The starting design is a nanobody modelled against a putative nucleic acid-binding protein from bacteria. Its CDR1 and CDR2 loops rest mainly on the target's helices, while CDR3 reaches across neighbouring strands and loops. Every structure and outcome here is computed by structure prediction, and no binding has been measured.

Target sequence: MSKVFLDTNIFIYLIEDRGVNGRRAAELLDRMTERRDSVYTSTLTLGEVLTLPLQKEDVKLADQYERILTSPGVHLLDFDRVAARIYARVRLDKGIKAPDAMQLSIAAAAQCDLFVTNDDRLSRKIVPGIHFVSGLERVPL

Starting nanobody: QVQLQESGGGLVQAGGSLRLSCAASGSIFILGKGGWYRQAPGKQREFVAISGSRYTDPAGSVKGRFTISRDNAKNTVYLQMNSLEPEDTAVYYCNVRFLMLDYWGQGTQVTVSA

Backbone model:
Amino acid sequence: MSKVFLDTNIFIYLIEDRGVNGRRAAELLDRMTERRDSVYTSTLTLGEVLTLPLQKEDVKLADQYERILTSPGVHLLDFDRVAARIYARVRLDKGIKAPDAMQLSIAAAAQCDLFVTNDDRLSRKIVPGIHFVSGLERVPL
Amino acid sequence: QVQLQESGGGLVQAGGSLRLSCAASGSIFILGKGGWYRQAPGKQREFVAISGSRYTDPAGSVKGRFTISRDNAKNTVYLQMNSLEPEDTAVYYCNVRFLMLDYWGQGTQVTVSA
């Protein structure tokens, strides 16, 4: 059983992508189900996945994201005081932009074992409090 | 919260076919693995078939006579049962698994007469 933080793009792949990234994301979820792993993400993820549907007035898609991210199987985390302190340290690396630093710090505050992202630059970072930051292709599960 | 409702059961003669349906409520169905189990009177519940999550549709055929499929637009998992035999008589249960969560339907009776 691992605590796995899924970055914004992983949810977009799961819901909207019909290609290779969507398949890889679904296969990751299937492996996590077999392992009884836990899914973590943040309220920032919720805000990010809702932006385009709201701009396009796609109420059905917006509702789908809301329901999935607030479901009992998904730990939806806030940016709290513990995360804020970690954020300050993560931001010392100027190669990590503020939204990514928020996601990483929230994952670290929740003691997630794994952070999954499709951002190659981010997958190479070492973040205290997270065992691994991994791209979708190389998830060690 | 996911709720599952099976349908399509009933009485059929040996050699016949049935198609079971499992309609799911709730958005997490598209991310979960859908499956079928069965339980004959006095026996343990046994595995029949399982399908992967929404974006990979690897229909599993456990016994060559039964084929699982899913329609993600309808949030439904199907079990096509062909060449039915009296030994297939059981209550058939739909299952959806998502991470640490298991959801079960109430079951649908399949009765195969000789």
């Amino acid at each position: 059983m691992s605590k796995v933080f899924l970055d914004t793009n992983i949810f977009i792949y799961l819901i909207e992508d019909r290609g290779v990234n969507g398949r890889r994301a679904a296969e990751l979820l299937d492996r996590m189900t077999e392992r009884r792993d836990s899914v973590y993400t943040s309220t920032l993820t919720l805000g990010e996945v809702l932006t385009l549907p709201l701009q396009k007035e796609d109420v059905k898609l917006a509702d789908q994201y809301e329901r999935i991210l607030t479901s009992p199987g998904v730990h939806l985390l806030d940016f709290d005081r513990v995360a804020a302190r970690i954020y300050a340290r993560v931001r010392l690396d100027k190669g990590i932009k503020a939204p990514d630093a928020m996601q990483l710090s929230i994952a670290a505050a929740a003691q997630c074992d794994l952070f999954v992202t499709n951002d190659d630059r981010l997958s190479r970072k070492i973040v205290p409090g997270i065992h691994f930051v991994s791209g979708l292709e190389r998830v060690p599960l | 919260q996911v709720q599952l409702q099976e349908s399509g059961g009933g009485l059929v003669q040996a050699g016949g076919s049935l198609r079971l349906s499992c309609a799911a409520s709730g958005s997490i169905f598209i991310l979960g693995k859908g499956g079928w189990y069965r339980q004959a009177p006095g026996k343990q519940r046994e595995f029949v078939a399982i399908s992967g999550s929404r974006y990979t549709d690897p229909a599993g055929s456990v016994k060559g006579r039964f084929t699982i499929s899913r329609d993600n637009a309808k949030n439904t998992v199907y079990l096509q049962m062909n060449s039915l035999e009296p030994e297939d008589t059981a209550v058939y249960y739909c299952n959806v698994r998502f991470l640490m969560l298991d959801y079960w339907g109430q079951g649908t009776q399949v009765t195969v007469s000789a």

Residues are numbered sequentially along each chain, not by an antibody scheme. Every swap is made in the nanobody, on the current lead (the best design so far), and is judged against that lead.

What happens with I30M and K33S in CDR1, plus Y55L in CDR2?

Prediction: The swaps greatly diminish binding, and the model cannot place the design reliably. In the lead, Lys33 forms a salt bridge with target Glu34, Tyr55 rests on target Gly22 and Ala26, and Ile30 makes little contact. Losing the charge or the ring could be responsible.

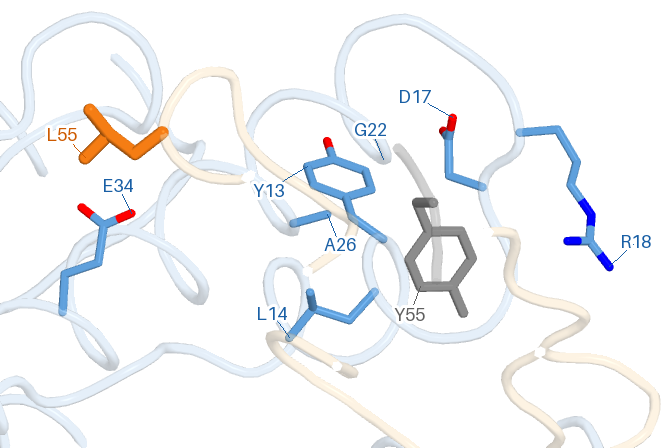
Y55L overlaid on the earlier pose near target Gly22 and Ala26, with the old side chain gray, the new one orange and target residues blue. Throughout, dashed lines are the polar contacts of just the one model drawn; the description keeps to bonds found in a majority of the models.

How do G52R in CDR2 and L99K in CDR3 affect the complex?

Prediction: They strongly destabilize it, leaving the pose uncertain. The lead's Gly52 only grazes target Asp30, but its Leu99 lies against target Met32 and Val39, a greasy surface that probably suits a charge poorly.

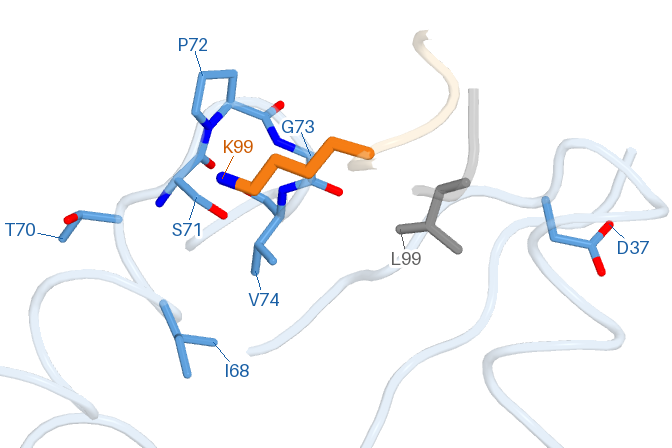
L99K overlaid on the earlier pose near target Pro72, Gly73 and Val74.

What if CDR3 takes R97W and D102V?

Prediction: This is a much poorer predicted binder, with no dependable pose. Replacing Arg97 removes a like charge beside target Arg36, but replacing Asp102 forfeits a salt bridge to that same arginine, which may matter more.

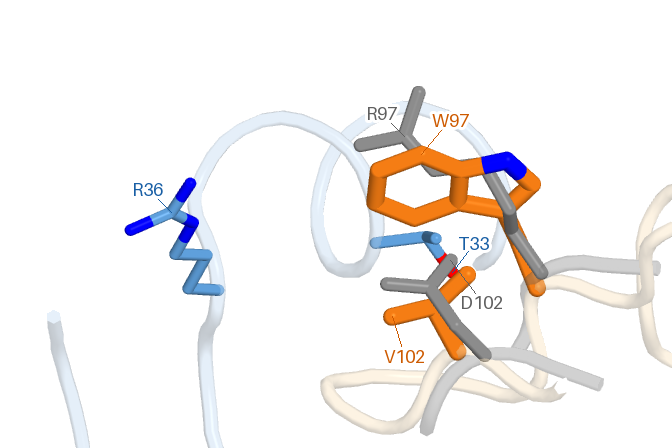
R97W and D102V with target Thr33 and Arg36.

How does a design with L31V, Y55E and D102L fare?

Prediction: Binding is sharply diminished, and no clear docking emerges. The swaps shorten Leu31, which touches target Leu14, put a charge where Tyr55 meets target Ala26, and remove the acid facing target Arg36. Their effects cannot be separated.

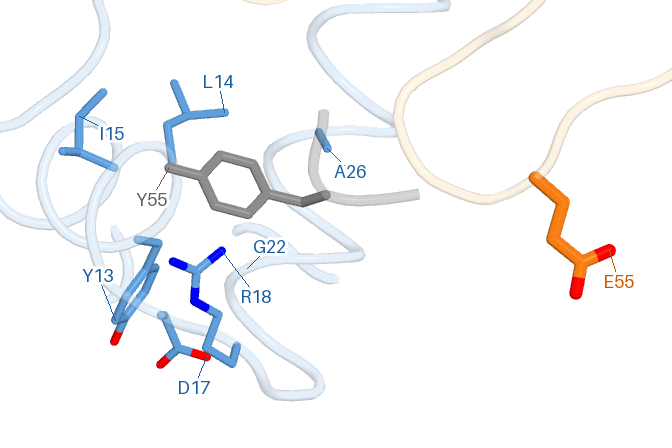
Y55E overlaid on the earlier pose near target Arg18, Gly22 and Ala26.

What comes of combining S27E, F98A and L101F?

Prediction: Binding is about unchanged, so the lead stays. Glu27 gains a salt bridge with target Arg67, and Phe101 covers target Gly73 as well as Pro72. Ala98, however, gives up the phenylalanine's hold on target Leu29, Gly73 and Val74. Gains and losses may cancel.

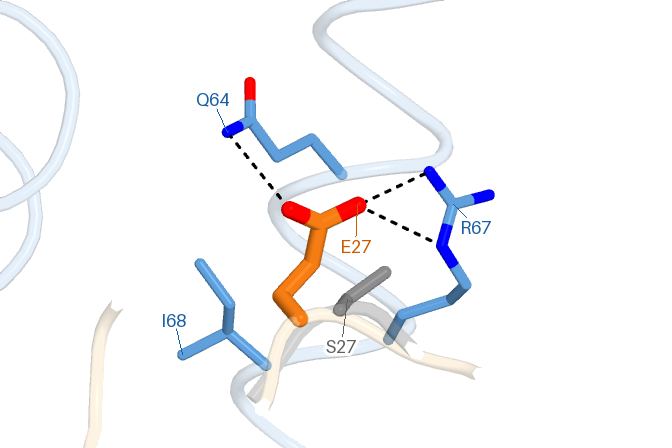
S27E with target Gln64, Arg67 and Ile68.

What does L101V do alone?

Prediction: It destabilizes the complex. The lead's Leu101 leans on target Pro72, and the shorter valine may reach it less well in this setting, though the new pose is too uncertain to tell.

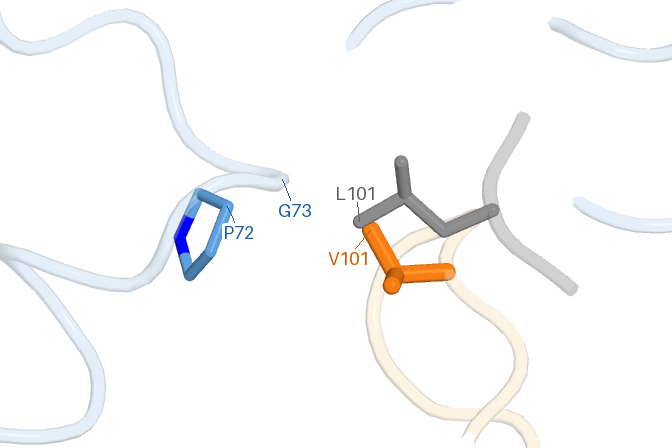
L101V with target Pro72 and Gly73.

What about I28N in CDR1 with F98L in CDR3?

Prediction: The pair yields a poorer predicted binder whose placement is unresolved. Ile28 only brushes target Ser71 in the lead, whereas Phe98 covers a hydrophobic patch. Yet an earlier design tolerates alanine at 98, so the lost ring is not a sufficient explanation.

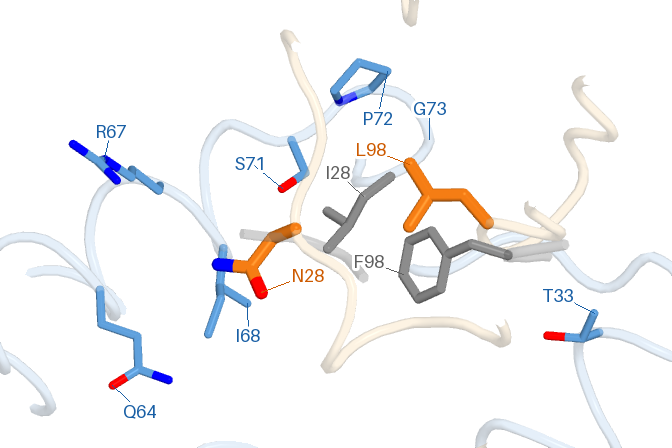
F98L and I28N with target Ile68, Ser71, Pro72 and Gly73.

Where do L31P, L99D and D102T take the design?

Prediction: The complex is severely destabilized and has no trustworthy pose. Proline constrains the CDR1 backbone, aspartate puts a charge where Leu99 meets target Met32 and Val39, and threonine cannot form a salt bridge with target Arg36. Any could contribute.

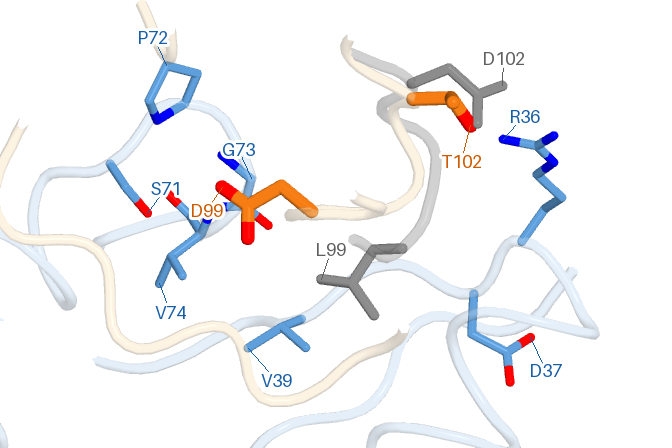
L99D and D102T overlaid on the earlier pose near target Arg36, Val39 and Val74.

What follows from S53I in CDR2 and D102E in CDR3?

Prediction: Together they boost binding, and this design becomes the current lead. Position 53 trades hydrogen bonds to target Asp30 for packing against target Leu29 and Asp30. Glu102 has no lasting contact, but Lys33 gains a salt bridge with target Asp30, as does Arg97 with target Glu34. The added packing and charge pairing plausibly outweigh the losses.

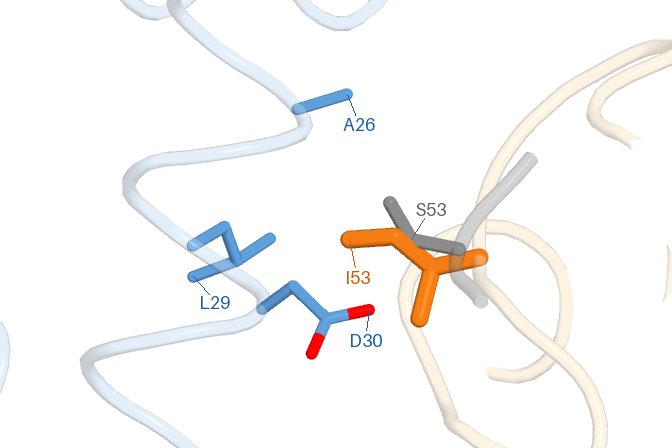
S53I with target Ala26, Leu29 and Asp30.

How does the complex respond to R54K, F98I and L99W?

Prediction: It is destabilized. Lys54 hydrogen-bonds to the target backbone at Leu14 instead of Asp17, and Ile98 loses touch with target Gly73 and Val74. Trp99 takes over that patch but loses leucine's contact with target Met32 and its backbone hydrogen bond to target Thr33. The large ring may fit poorly.

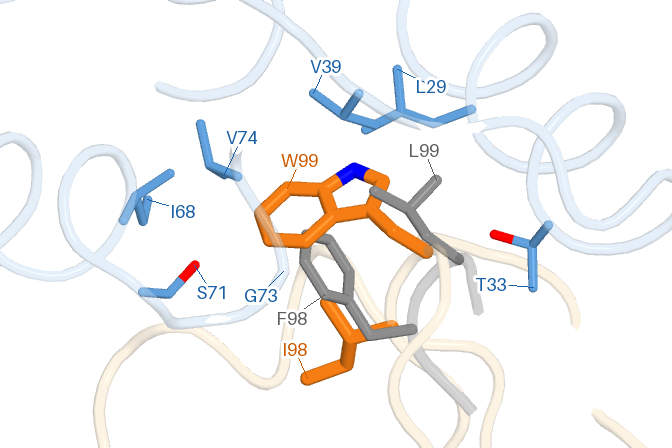
L99W and F98I with target Leu29, Val39, Gly73 and Val74.

What is the effect of K33R, R54T and M100A?

Prediction: A large boost in binding makes this the current lead, in a shifted pose. Thr54 nestles against target Ala26 and Glu27 and hydrogen-bonds to target Asp30, whereas Arg54 sat near the like charge of target Arg18. Ala100 gives up contact with target Met1 but gains a backbone-to-backbone hydrogen bond with target Asp37. Arg33 keeps the salt bridge to target Glu34, to which Tyr55 now hydrogen-bonds. The smaller side chains may allow closer seating, though no swap is tested alone.

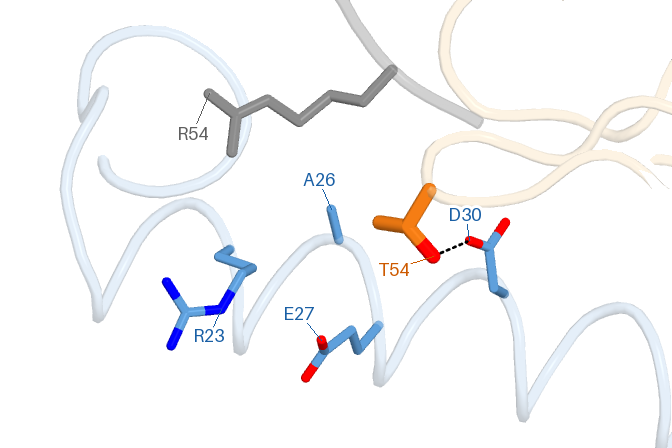
R54T with target Ala26, Glu27 and Asp30, the old binder overlaid on the new pose.

What happens with S27M, R33F and I53Y?

Prediction: The result is a far poorer predicted binder. Phe33 lies against target Asp30, Thr33 and Glu34 but forms no salt bridge, and Tyr53 reaches target Leu14 while leaving Leu29. Met27, like the serine before it, hardly makes contact. Covering acids with an uncharged ring is probably costly.

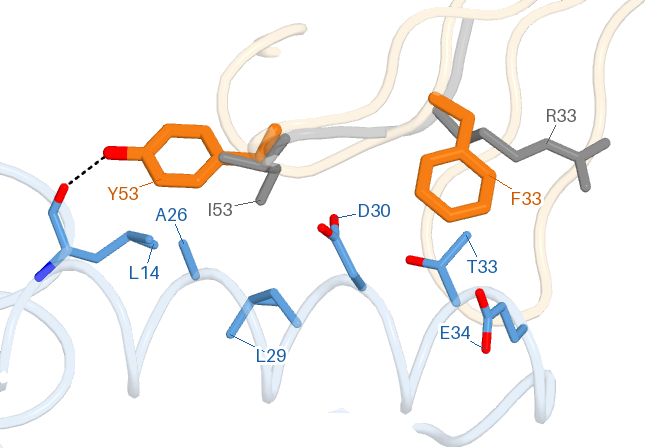
I53Y and R33F with target Leu14, Leu29, Asp30 and Glu34.

How do L31S, R33P and I53V play out?

Prediction: They diminish binding greatly, and the nanobody docks differently. Ser31 meets target Leu14 instead of Leu29 and Ile68, Pro33 loses the pairing with target Glu34, and Val53 no longer touches target Leu29. Hydrophobic and electrostatic anchors seem to go together.

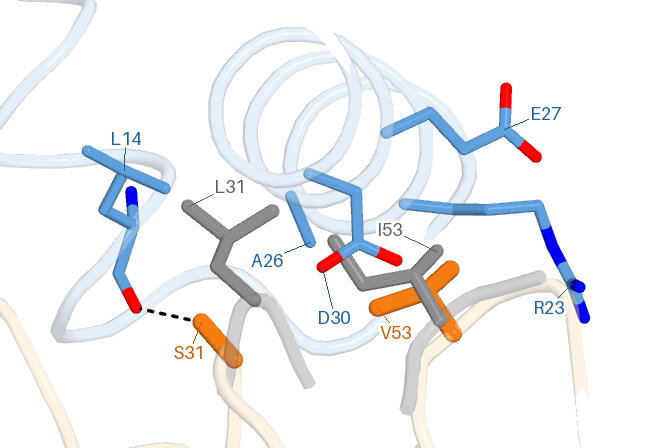
I53V and L31S with target Leu14, Ala26 and Asp30, the old binder overlaid on the new pose.

What do S27E, R97V and L101D bring?

Prediction: Binding is diminished. Glu27 pairs with target Arg67, but Val97 lacks arginine's hydrogen bonds to the target backbone at Thr33 and Glu34, and Asp101 largely leaves target Pro72 and Gly73. Leu99 also loses target Met32. A looser CDR3 apparently outweighs the new salt bridge.

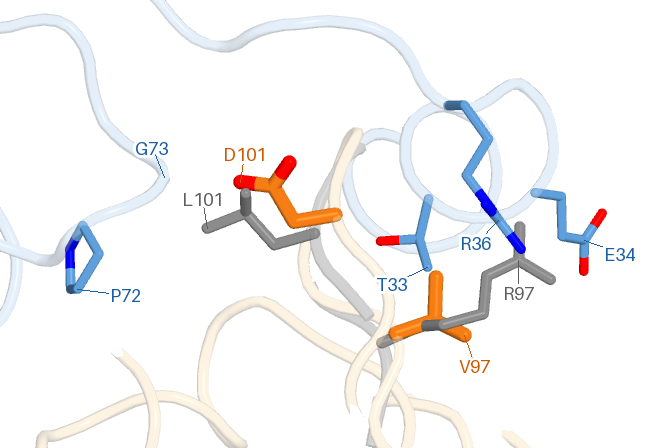
R97V and L101D with target Thr33, Glu34, Arg36, Pro72 and Gly73.

What does L101V alone do on the current lead?

Prediction: This time it stabilizes the complex and is carried forward. Valine touches target Pro72 and Gly73 just as leucine does, so the contacts offer no explanation. The same swap is unfavorable in the starting design, so its effect depends on the rest of the nanobody.

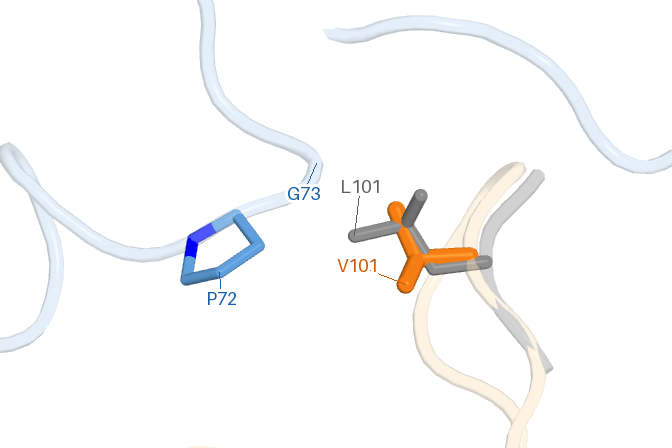
L101V with target Pro72 and Gly73.

How does the design fare with I30F, G34A and P58Y?

Prediction: It is a better predicted binder, and the swaps are kept. Ile30 has no steady partner, whereas Phe30 reaches target Ile15, Gln64 and Ile68. That largely hydrophobic packing is a plausible cause. Positions 34 and 58 stay off the target but could act indirectly.

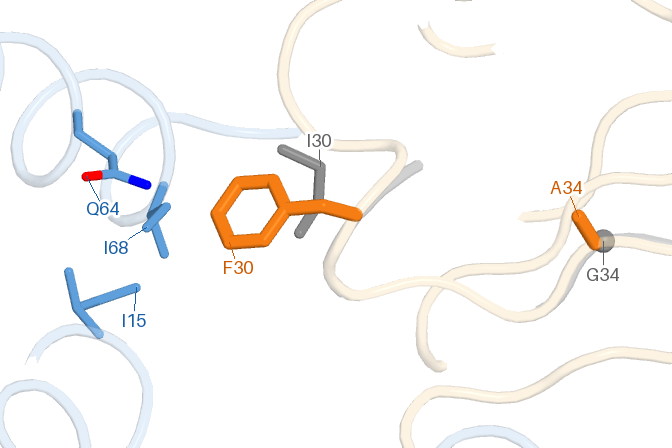
I30F and G34A with target Ile15, Gln64 and Ile68.

This last design is the best overall, a far better predicted binder than the start, with a confidently modelled interface. It carries I30F, K33R, G34A, S53I, R54T, P58Y, M100A, L101V and D102E.

Final nanobody: QVQLQESGGGLVQAGGSLRLSCAASGSIFFLGRAGWYRQAPGKQREFVAISGITYTDYAGSVKGRFTISRDNAKNTVYLQMNSLEPEDTAVYYCNVRFLAVEYWGQGTQVTVSA

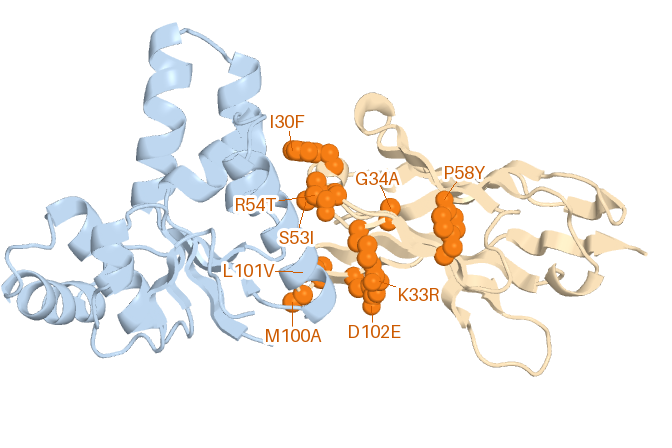
The final complex, with the target pale blue, the nanobody pale orange and changed side chains as orange spheres.

For this target, the predictions favor hydrophobic packing bordered by matched polar groups. Nanobody Leu31, Ile53, Phe98 and Leu99 converge on target Leu29, with Leu99 also covering target Met32 and Val39. An aromatic ring at nanobody position 30 suits target Ile15 and Ile68, and a nonpolar side chain at 101 suits target Pro72, its preferred size depending on context.

Around this core, they favor a positive charge at 33 for target Glu34, a small hydrogen-bonding residue at 54 for target Asp30, and Tyr55 beside those acids. In CDR3, Arg97 and the backbone of a small residue at 100 bond to the target's main chain, while an acid at 102 pairs with target Arg36 in the final model.

The predictions argue against charge or a bulky ring at 99, charge at 101, shrinking Leu31, replacing Ile53 with valine or tyrosine, and removing the charges at 33, 97 or 102. These warnings come from combined swaps, so each remains an inference.